A binder for this site on an ABC transporter-related protein from Cytophagales must solve two chemical problems at once. It has to cover exposed leucine, proline and aromatic side chains, and it has to accommodate the charged groups among them, which are costly to bury without a partner. All structures and binding changes described here are computed predictions, not experimental observations.

The target sequence is: MVLEINELTQRYGEREILSIPSFAIEKGIYWVQGENGAGKSTLFRTLAGMLPFEGSVRIDNQYDLKKDPVEYRLRLNLGEAEPLYPSFLTPADLIGFVAEAQRATREQCDTLIEAFGINYLQNPFGSCSSGMVKKVSLLLAFLGNPSIIILDEPLITIDREAREVLFGLIKEHHRNGVTFLLSSHQLFEQEGLHVSQSFRLKDKTLIATDLL

The starting binder is a nanobody: QVQLVESGGGLVQPGGSLRLSCVASGFTFGGGYLIIWGWFRQAPGKEREGLSRINNLPIPYTSYSDSVKGRFTISRDNAKNTVYLQMNSLKPEDTAVYYCARHEWDPDILTLYLYWGQGTQVTVSS

In silico complex, binder last:
Amino acid sequence: MVLEINELTQRYGEREILSIPSFAIEKGIYWVQGENGAGKSTLFRTLAGMLPFEGSVRIDNQYDLKKDPVEYRLRLNLGEAEPLYPSFLTPADLIGFVAEAQRATREQCDTLIEAFGINYLQNPFGSCSSGMVKKVSLLLAFLGNPSIIILDEPLITIDREAREVLFGLIKEHHRNGVTFLLSSHQLFEQEGLHVSQSFRLKDKTLIATDLL
Amino acid sequence: QVQLVESGGGLVQPGGSLRLSCVASGFTFGGGYLIIWGWFRQAPGKEREGLSRINNLPIPYTSYSDSVKGRFTISRDNAKNTVYLQMNSLKPEDTAVYYCARHEWDPDILTLYLYWGQGTQVTVSS
């Protein structure tokens, strides 16, 4: 199993947002669906170690988020739907910081910077458009050697050129054994991605569904 | 509480050099932070001017304002929690109070901290 969730409960104050008794997947490309407000971003942030939770989350049958947080975080990357960074930070600061944390090489960084057309490395995020910020966020999701990449609404705010780059990266990394959890309103099969399974976040849990 | 203390200011002749230091003490909890040091200055009656910045990464990213590029060099020592500003070819226009600033960003809890030093006077006069 590449990802295993057991008895996961996540709350915002007294309000229970997630209650997932069991969820497990093998390597593949997965589409995670759900209505706005169903808790998809909460689920993804919880899996990325950004939110407290009860229960357990494990990667590669080995690394538990609570017991092995460093090894776990090396293996899971998240591209958020609406990334927010302090206005004074630059793409160079953030790419360098995440690359150090994820043990990415200089060559990997330079390749991704060129592929996404990040020619504003020195511009504070406060002077960047949402599309410029989103491209940096997507770049960060591919740094290092993750087992799992989660992309939440990866197609919003980016242009056609960046979209082509993104799908090329997804295909290449999946061919090399990376598992993807994708959330999008658009069907990924139109972009040449074969989805292994679809899930819906409903009633605080994940339910396997057909794409139709 | 994080405190920043500048040192190394003083009186110097035009064309001279000074080296400013700023040491941070009292740190927050947590894992690795992204840290950005900055040097700023403010002459009487003028707005505060950003001069240079440096991050804490192994291969750091630095930048300089046009007014000091080529004359000033920012550096830091992560183990000593210290940032430096080497100021060469000083001009009377460089006379100001110099401040260090430190941003600490913890992406795990999405928290930004900003700290300022008290300032140190630099006077360039013949």
């Amino acid at each position: 199993m590449v990802l295993e969730i057991n008895e996961l409960t996540q709350r915002y104050g007294e309000r229970e947002i997630l209650s997932i008794p069991s969820f497990a997947i093998e390597k593949g490309i997965y589409w995670v669906q759900g209505e706005n407000g169903a808790g998809k971003s909460t689920l993804f942030r919880t899996l990325a170690g950004m939110l407290p939770f009860e229960g357990s989350v494990r990667i590669d049958n080995q690394y538990d988020l609570k017991k092995d947080p460093v090894e776990y975080r090396l293996r899971l990357n998240l591209g958020e739907a609406e990334p927010l960074y302090p206005s004074f930070l630059t793409p160079a600061d953030l790419i360098g910081f995440v690359a150090e944390a994820q043990r990415a090489t200089r060559e990997q960084c330079d390749t991704l910077i060129e592929a996404f057309g990040i020619n504003y490395l020195q511009n504070p995020f406060g002077s960047c458009s949402s599309g410029m910020v989103k491209k940096v966020s997507l770049l960060l999701a591919f740094l290092g050697n993750p087992s799992i990449i989660i992309l939440d609404e990866p197609l919003i705010t980016i242009d056609r050129e960046a979209r082509e780059v993104l799908f090329g990266l997804i295909k290449e990394h999946h061919r090399n054994g990376v598992t993807f959890l994708l959330s999008s309103h658009q069907l990924f099969e139109q972009e040449g991605l074969h989805v292994s399974q679809s899930f819906r976040l409903k009633d605080k849990t994940l339910i396997a569904t057909d794409l139709l | 509480q994080v405190q920043l203390v500048e040192s190394g200011g003083g009186l110097v002749q035009p064309g001279g050099s000074l080296r400013l230091s700023c040491v941070a003490s009292g740190f927050t909890f947590g894992g690795g932070y992204l840290i950005i040091w900055g040097w700023f200055r403010q002459a009487p009656g003028k707005e505060r001017e950003g001069l240079s910045r440096i991050n804490n990464l192994p291969i750091p990213y630095t930048s300089y304002s046009d007014s000091v590029k080529g004359r000033f060099t920012i550096s830091r020592d992560n183990a000593k929690n210290t940032v430096y500003l080497q100021m060469n070819s000083l001009k009377p226009e460089d006379t100001a109070v110099y401040y260090c600033a430190r941003h600490e960003w913890d992406p795990d809890i999405l928290t930004l901290y900003l700290y300022w030093g008290q300032g140190t006077q630099v006077t360039v006069s013949s």

Residues are numbered sequentially along each chain, not by an antibody scheme. Initially, binder R53 and N55 in CDR2 form a salt bridge and a hydrogen bond, respectively, with target D93. Around them, the three CDR loops cover a target loop containing P86, F88 and L89 and a helix bearing F97.

## Round 1: I36->V/W105->Y

The complex formed with the binder bearing I36->V/W105->Y is likely tighter than the starting complex. Both side chains shrink. Binder V36 keeps target F88 and L89 but leaves D93, while binder Y105 keeps target P86 and L89 but loses Y85 and L94. Fewer contacts do not readily explain the gain. Both mutations enter the running best.

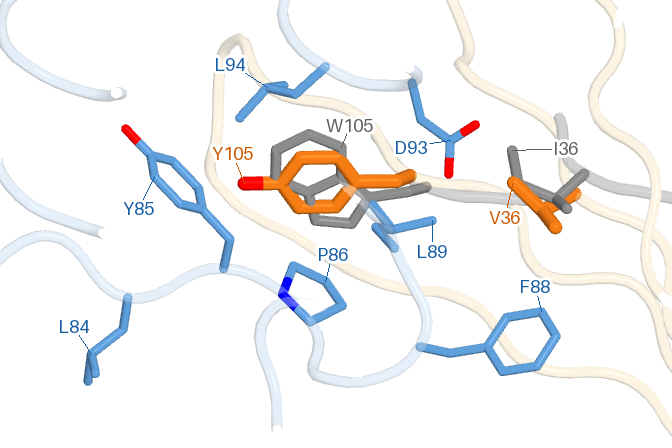
W105->Y and I36->V are shown near target P86, F88 and L89, with old side chains gray, new ones orange and target residues blue. Throughout, dashed lines are the polar contacts of just the one model drawn; some don't hold up in repeat predictions, and the text doesn't count them.

## Round 2: G32->S/D108->Y/L112->E

The G32->S/D108->Y/L112->E change is predicted to help binding. Binder position 32 still grazes target F97, and binder position 112 still rests on target P86. Binder Y108 brushes target M50 and R73, as the aspartate does, and now G49 too. These small differences leave the cause unclear. All three mutations are carried forward.

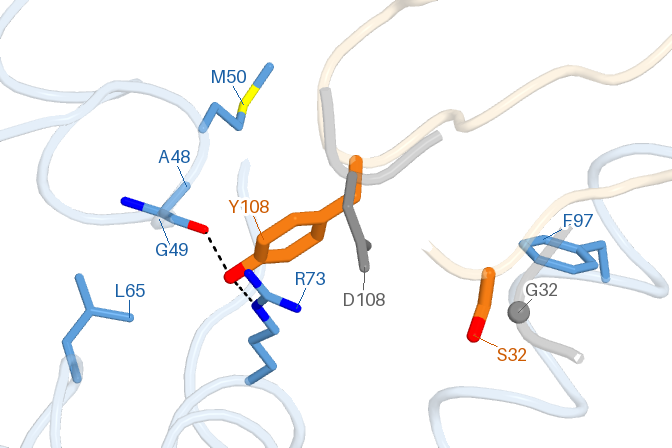
D108->Y and G32->S are shown with target G49, M50, R73 and F97.

## Round 3: L34->K/V36->L/Y108->D

As for L34->K/V36->L/Y108->D, the binder is expected to bind far worse, and the set is dropped. No reliable bound structure emerges. In the running best, binder L34 lies against target L89, D93 and F97, so lysine may bring charge into a largely nonpolar spot, although the other mutations could contribute.

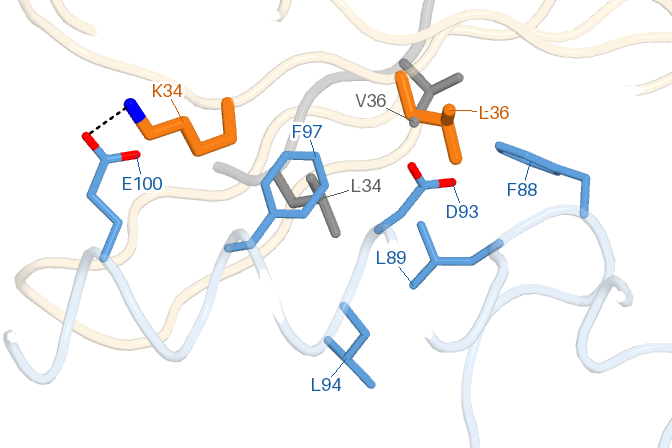
L34->K and V36->L are shown with target F88, L89, D93 and F97.

## Round 4: L34->V/P107->F

Consider L34->V/P107->F. Relative to the running best, predicted affinity is essentially unchanged. Binder V34 loses target D93, while binder F107 adds target V98 and L140 to the proline's contacts with L94 and F97. A loss and a gain may cancel. Neither mutation is kept.

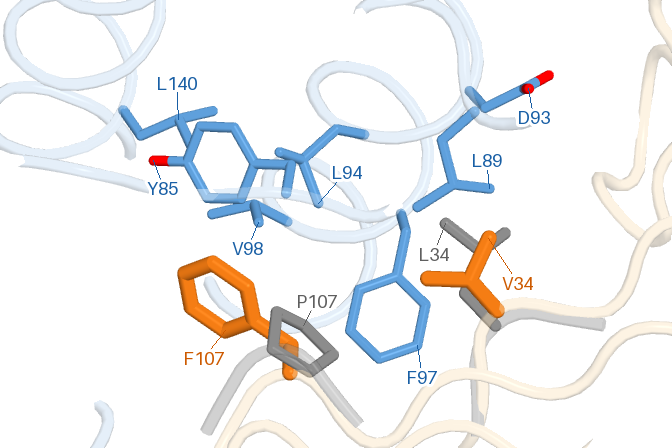
P107->F and L34->V are shown with target L89, F97, V98 and L140.

## Round 5: L57->M

L57->M, applied to this binder, yields a looser predicted complex. Methionine retains the leucine's contacts with target G96 and F97 and also reaches E100. Its more flexible chain may cost more to immobilize than the added contact repays. Leucine stays.

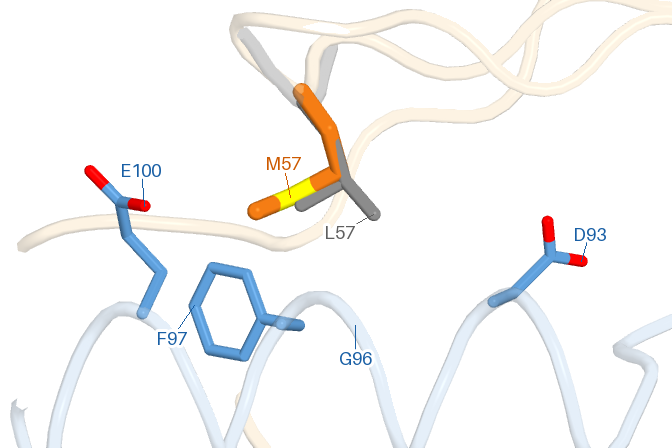
L57->M is shown with target G96, F97 and E100.

## Round 6: Y105->F

Put simply, Y105->F is predicted to make this binder stick about as before. In the running best, the tyrosine now touches target Y85 as well as P86 and L89. Phenylalanine keeps these and adds L94. The hydroxyl thus seems dispensable, but tyrosine is retained.

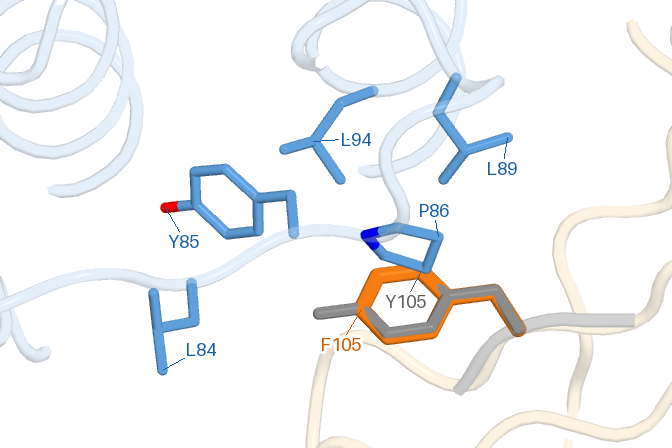
Y105->F is shown with target Y85, P86, L89 and L94.

## Round 7: R53->K/Y108->D/I109->L

The complex with the binder bearing R53->K/Y108->D/I109->L is likely far looser than with the running best. The salt bridge from binder R53 to target D93 disappears, and lysine instead hydrogen-bonds to the backbone of target F88. Binder positions 108 and 109 make only glancing contact before and after. The lost bridge is the probable, though not isolated, cause: conserving charge need not conserve geometry. The set is discarded.

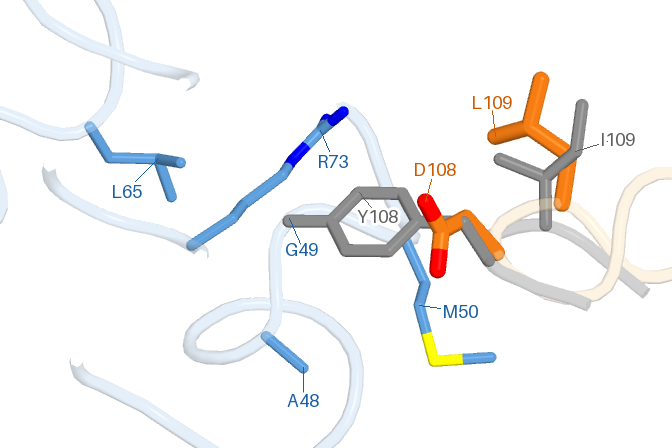
Y108->D and I109->L are shown with target M50 and R73.

## Round 8: Y108->W

The Y108->W change helps binding in the model. Where tyrosine only skims target G49, M50 and R73, tryptophan settles against R73, F97, V98 and A101. The larger indole plausibly spans the gap between the arginine and the nonpolar helix face. This lone mutation earns the credit and joins the running best.

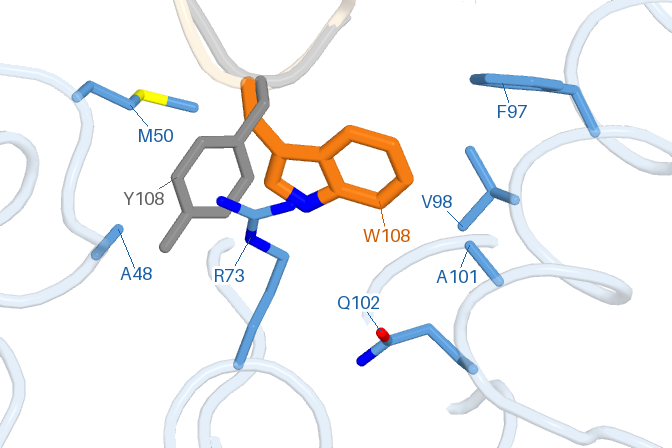
Y108->W is shown with target R73, F97, V98 and A101.

## Round 9: L34->V

As for L34->V, the binder ends up with weaker predicted binding. Valine keeps target L89 and F97 but falls short of D93. Binder S32 gains packing against target F97, yet binder P107 and W108 lose target L94 and V98, respectively. Leucine's reach appears to matter, which supports the idea of compensation in round 4. Leucine is kept.

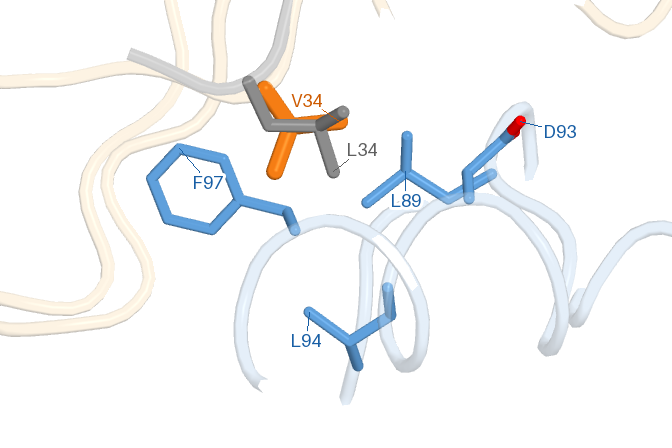
L34->V is shown with target L89, D93 and F97.

## Round 10: H103->F/Y105->W/T111->E

Consider H103->F/Y105->W/T111->E. Computed affinity is lowered. Binder F103 extends from target F88 to P86 and L89, binder W105 adds target L94, and binder position 111 still has no stable contact. Meanwhile, binder P107, W108 and E112 lose target L94, V98 and P86, respectively. The two enlarged rings may displace their neighbors. None of the mutations is adopted.

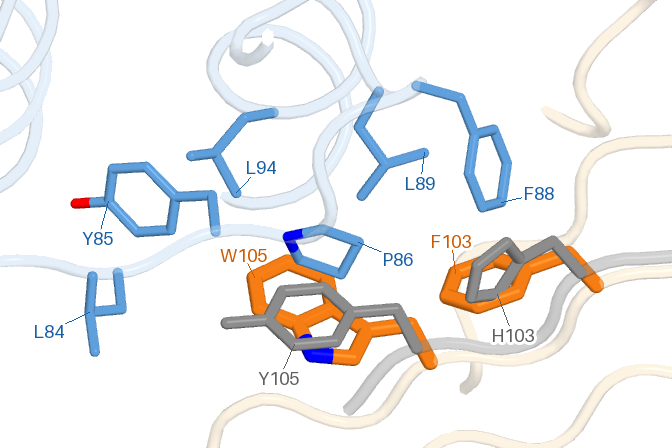
Y105->W and H103->F are shown with target P86, F88, L89 and L94.

## Round 11: Y33->L/H103->F/W108->Y

Y33->L/H103->F/W108->Y yields a binder modelled as roughly equivalent to the running best, which stands. Binder position 33 grazes target F97 either way. Binder F103 again adds target P86 and L89, while binder Y108 trades the tryptophan's packing for light touches. These effects may balance.

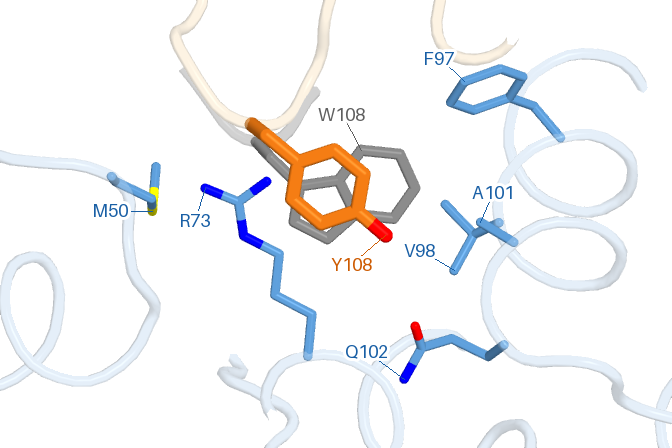
W108->Y is shown with target M50, F97, A101 and Q102.

## Round 12: H103->F/W108->Y

Put simply, H103->F/W108->Y is expected to leave the binder sticking about as tightly as before, so Y33->L apparently matters little. Binder Y108 keeps target A101 and hydrogen-bonds to Q102 but loses R73, F97 and V98. Since round 8 favors tryptophan, the broader packing of binder F103 may make up the difference. The running best is unchanged.

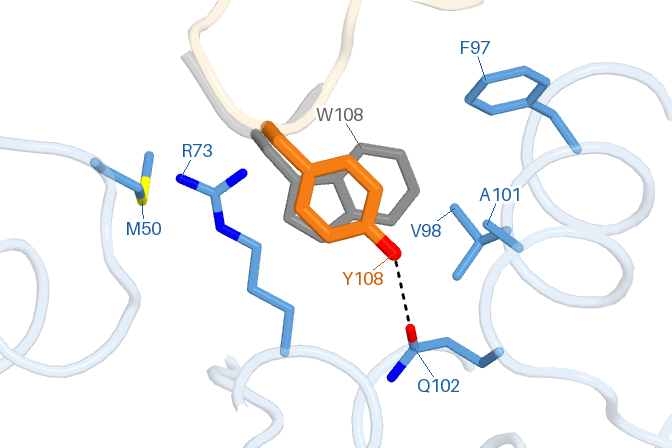
W108->Y is shown with target R73, A101 and Q102.

## Round 13: N55->R/I59->M/Y105->L

The complex with the binder bearing N55->R/I59->M/Y105->L is likely far looser, and its structure is too uncertain to interpret. The set replaces binder N55, a hydrogen-bond partner of target D93, and the ring covering target Y85, P86 and L89. Either loss could be responsible, whereas binder I59 has no stable contact to lose. Nothing is carried forward.

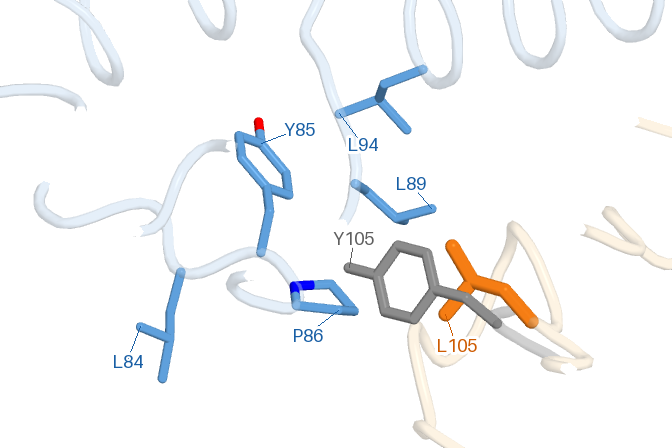
Y105->L is shown with target Y85, P86 and L89.

## Round 14: L34->V/W108->Y

The L34->V/W108->Y change is predicted to hurt binding. Binder V34 again loses target D93, binder Y108 holds only target R73, and binder P107 leaves target L94. The result agrees with rounds 8 and 9, where the larger residue is favored at each position. Both mutations are dropped.

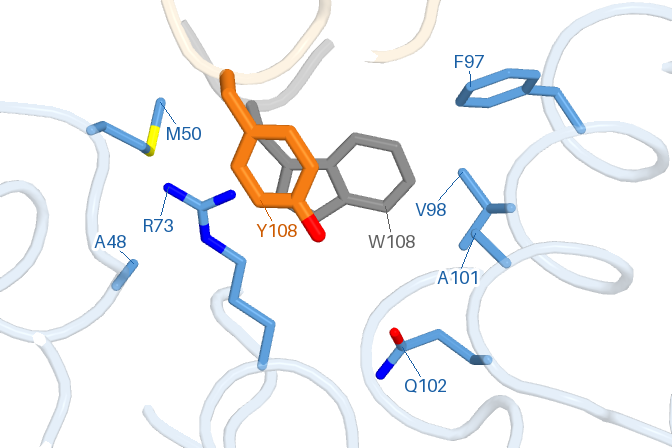
W108->Y is shown with target R73, F97 and V98.

## Round 15: L57->G/W108->Y/I109->S

As for L57->G/W108->Y/I109->S, the binder is computed to bind far worse. Glycine gives up the leucine's packing against target G96 and F97, and binder Y108 retains only target R73. Binder position 109 has no stable contact either way. Uncovering the helix at two places plausibly explains the large loss, and the set is rejected.

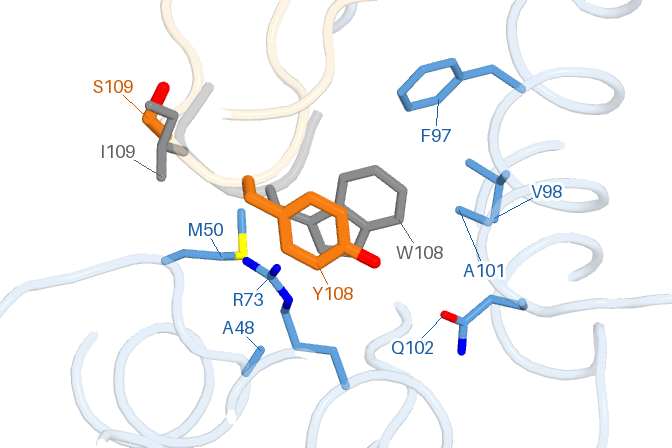
W108->Y and I109->S are shown with target M50, R73 and F97.

## What the target favors

The best design is that of round 8, which carries G32->S/I36->V/W105->Y/D108->W/L112->E and is predicted to bind far better than the start, through a confidently modelled interface.

Its sequence is: QVQLVESGGGLVQPGGSLRLSCVASGFTFGGSYLIVWGWFRQAPGKEREGLSRINNLPIPYTSYSDSVKGRFTISRDNAKNTVYLQMNSLKPEDTAVYYCARHEYDPWILTEYLYWGQGTQVTVSS

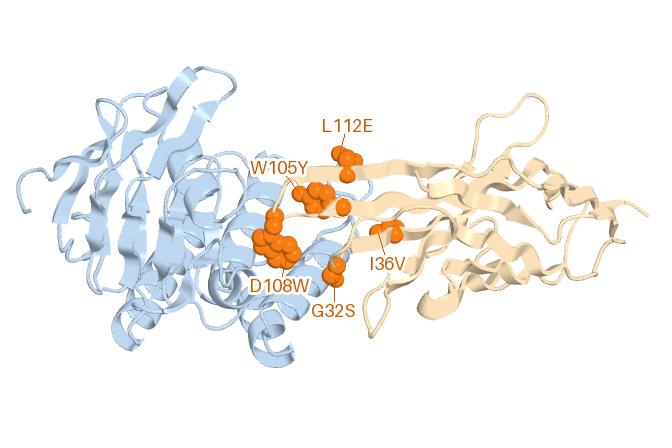
The final complex is shown with the target pale blue, the binder pale orange and side chains that differ from the start as orange spheres.

The predictions favor a polar anchor surrounded by nonpolar packing. Binder R53 and N55 supply the anchor at target D93, although neither is tested alone. Around target F97, single mutations favor leucine at binder positions 34 and 57 and tryptophan at 108, with binder P107 packing alongside. The target loop from Y85 to L89 is covered by binder V36, H103, E112 and a ring at 105, where tyrosine and phenylalanine serve about equally.

The predictions disfavor shortening binder L34, exchanging binder L57 for methionine, and combinations that disturb the anchor, put a charge at binder position 34 or strip the side chain from 57. They also caution against adding bulk merely for extra contacts, which may come at the expense of neighboring packing.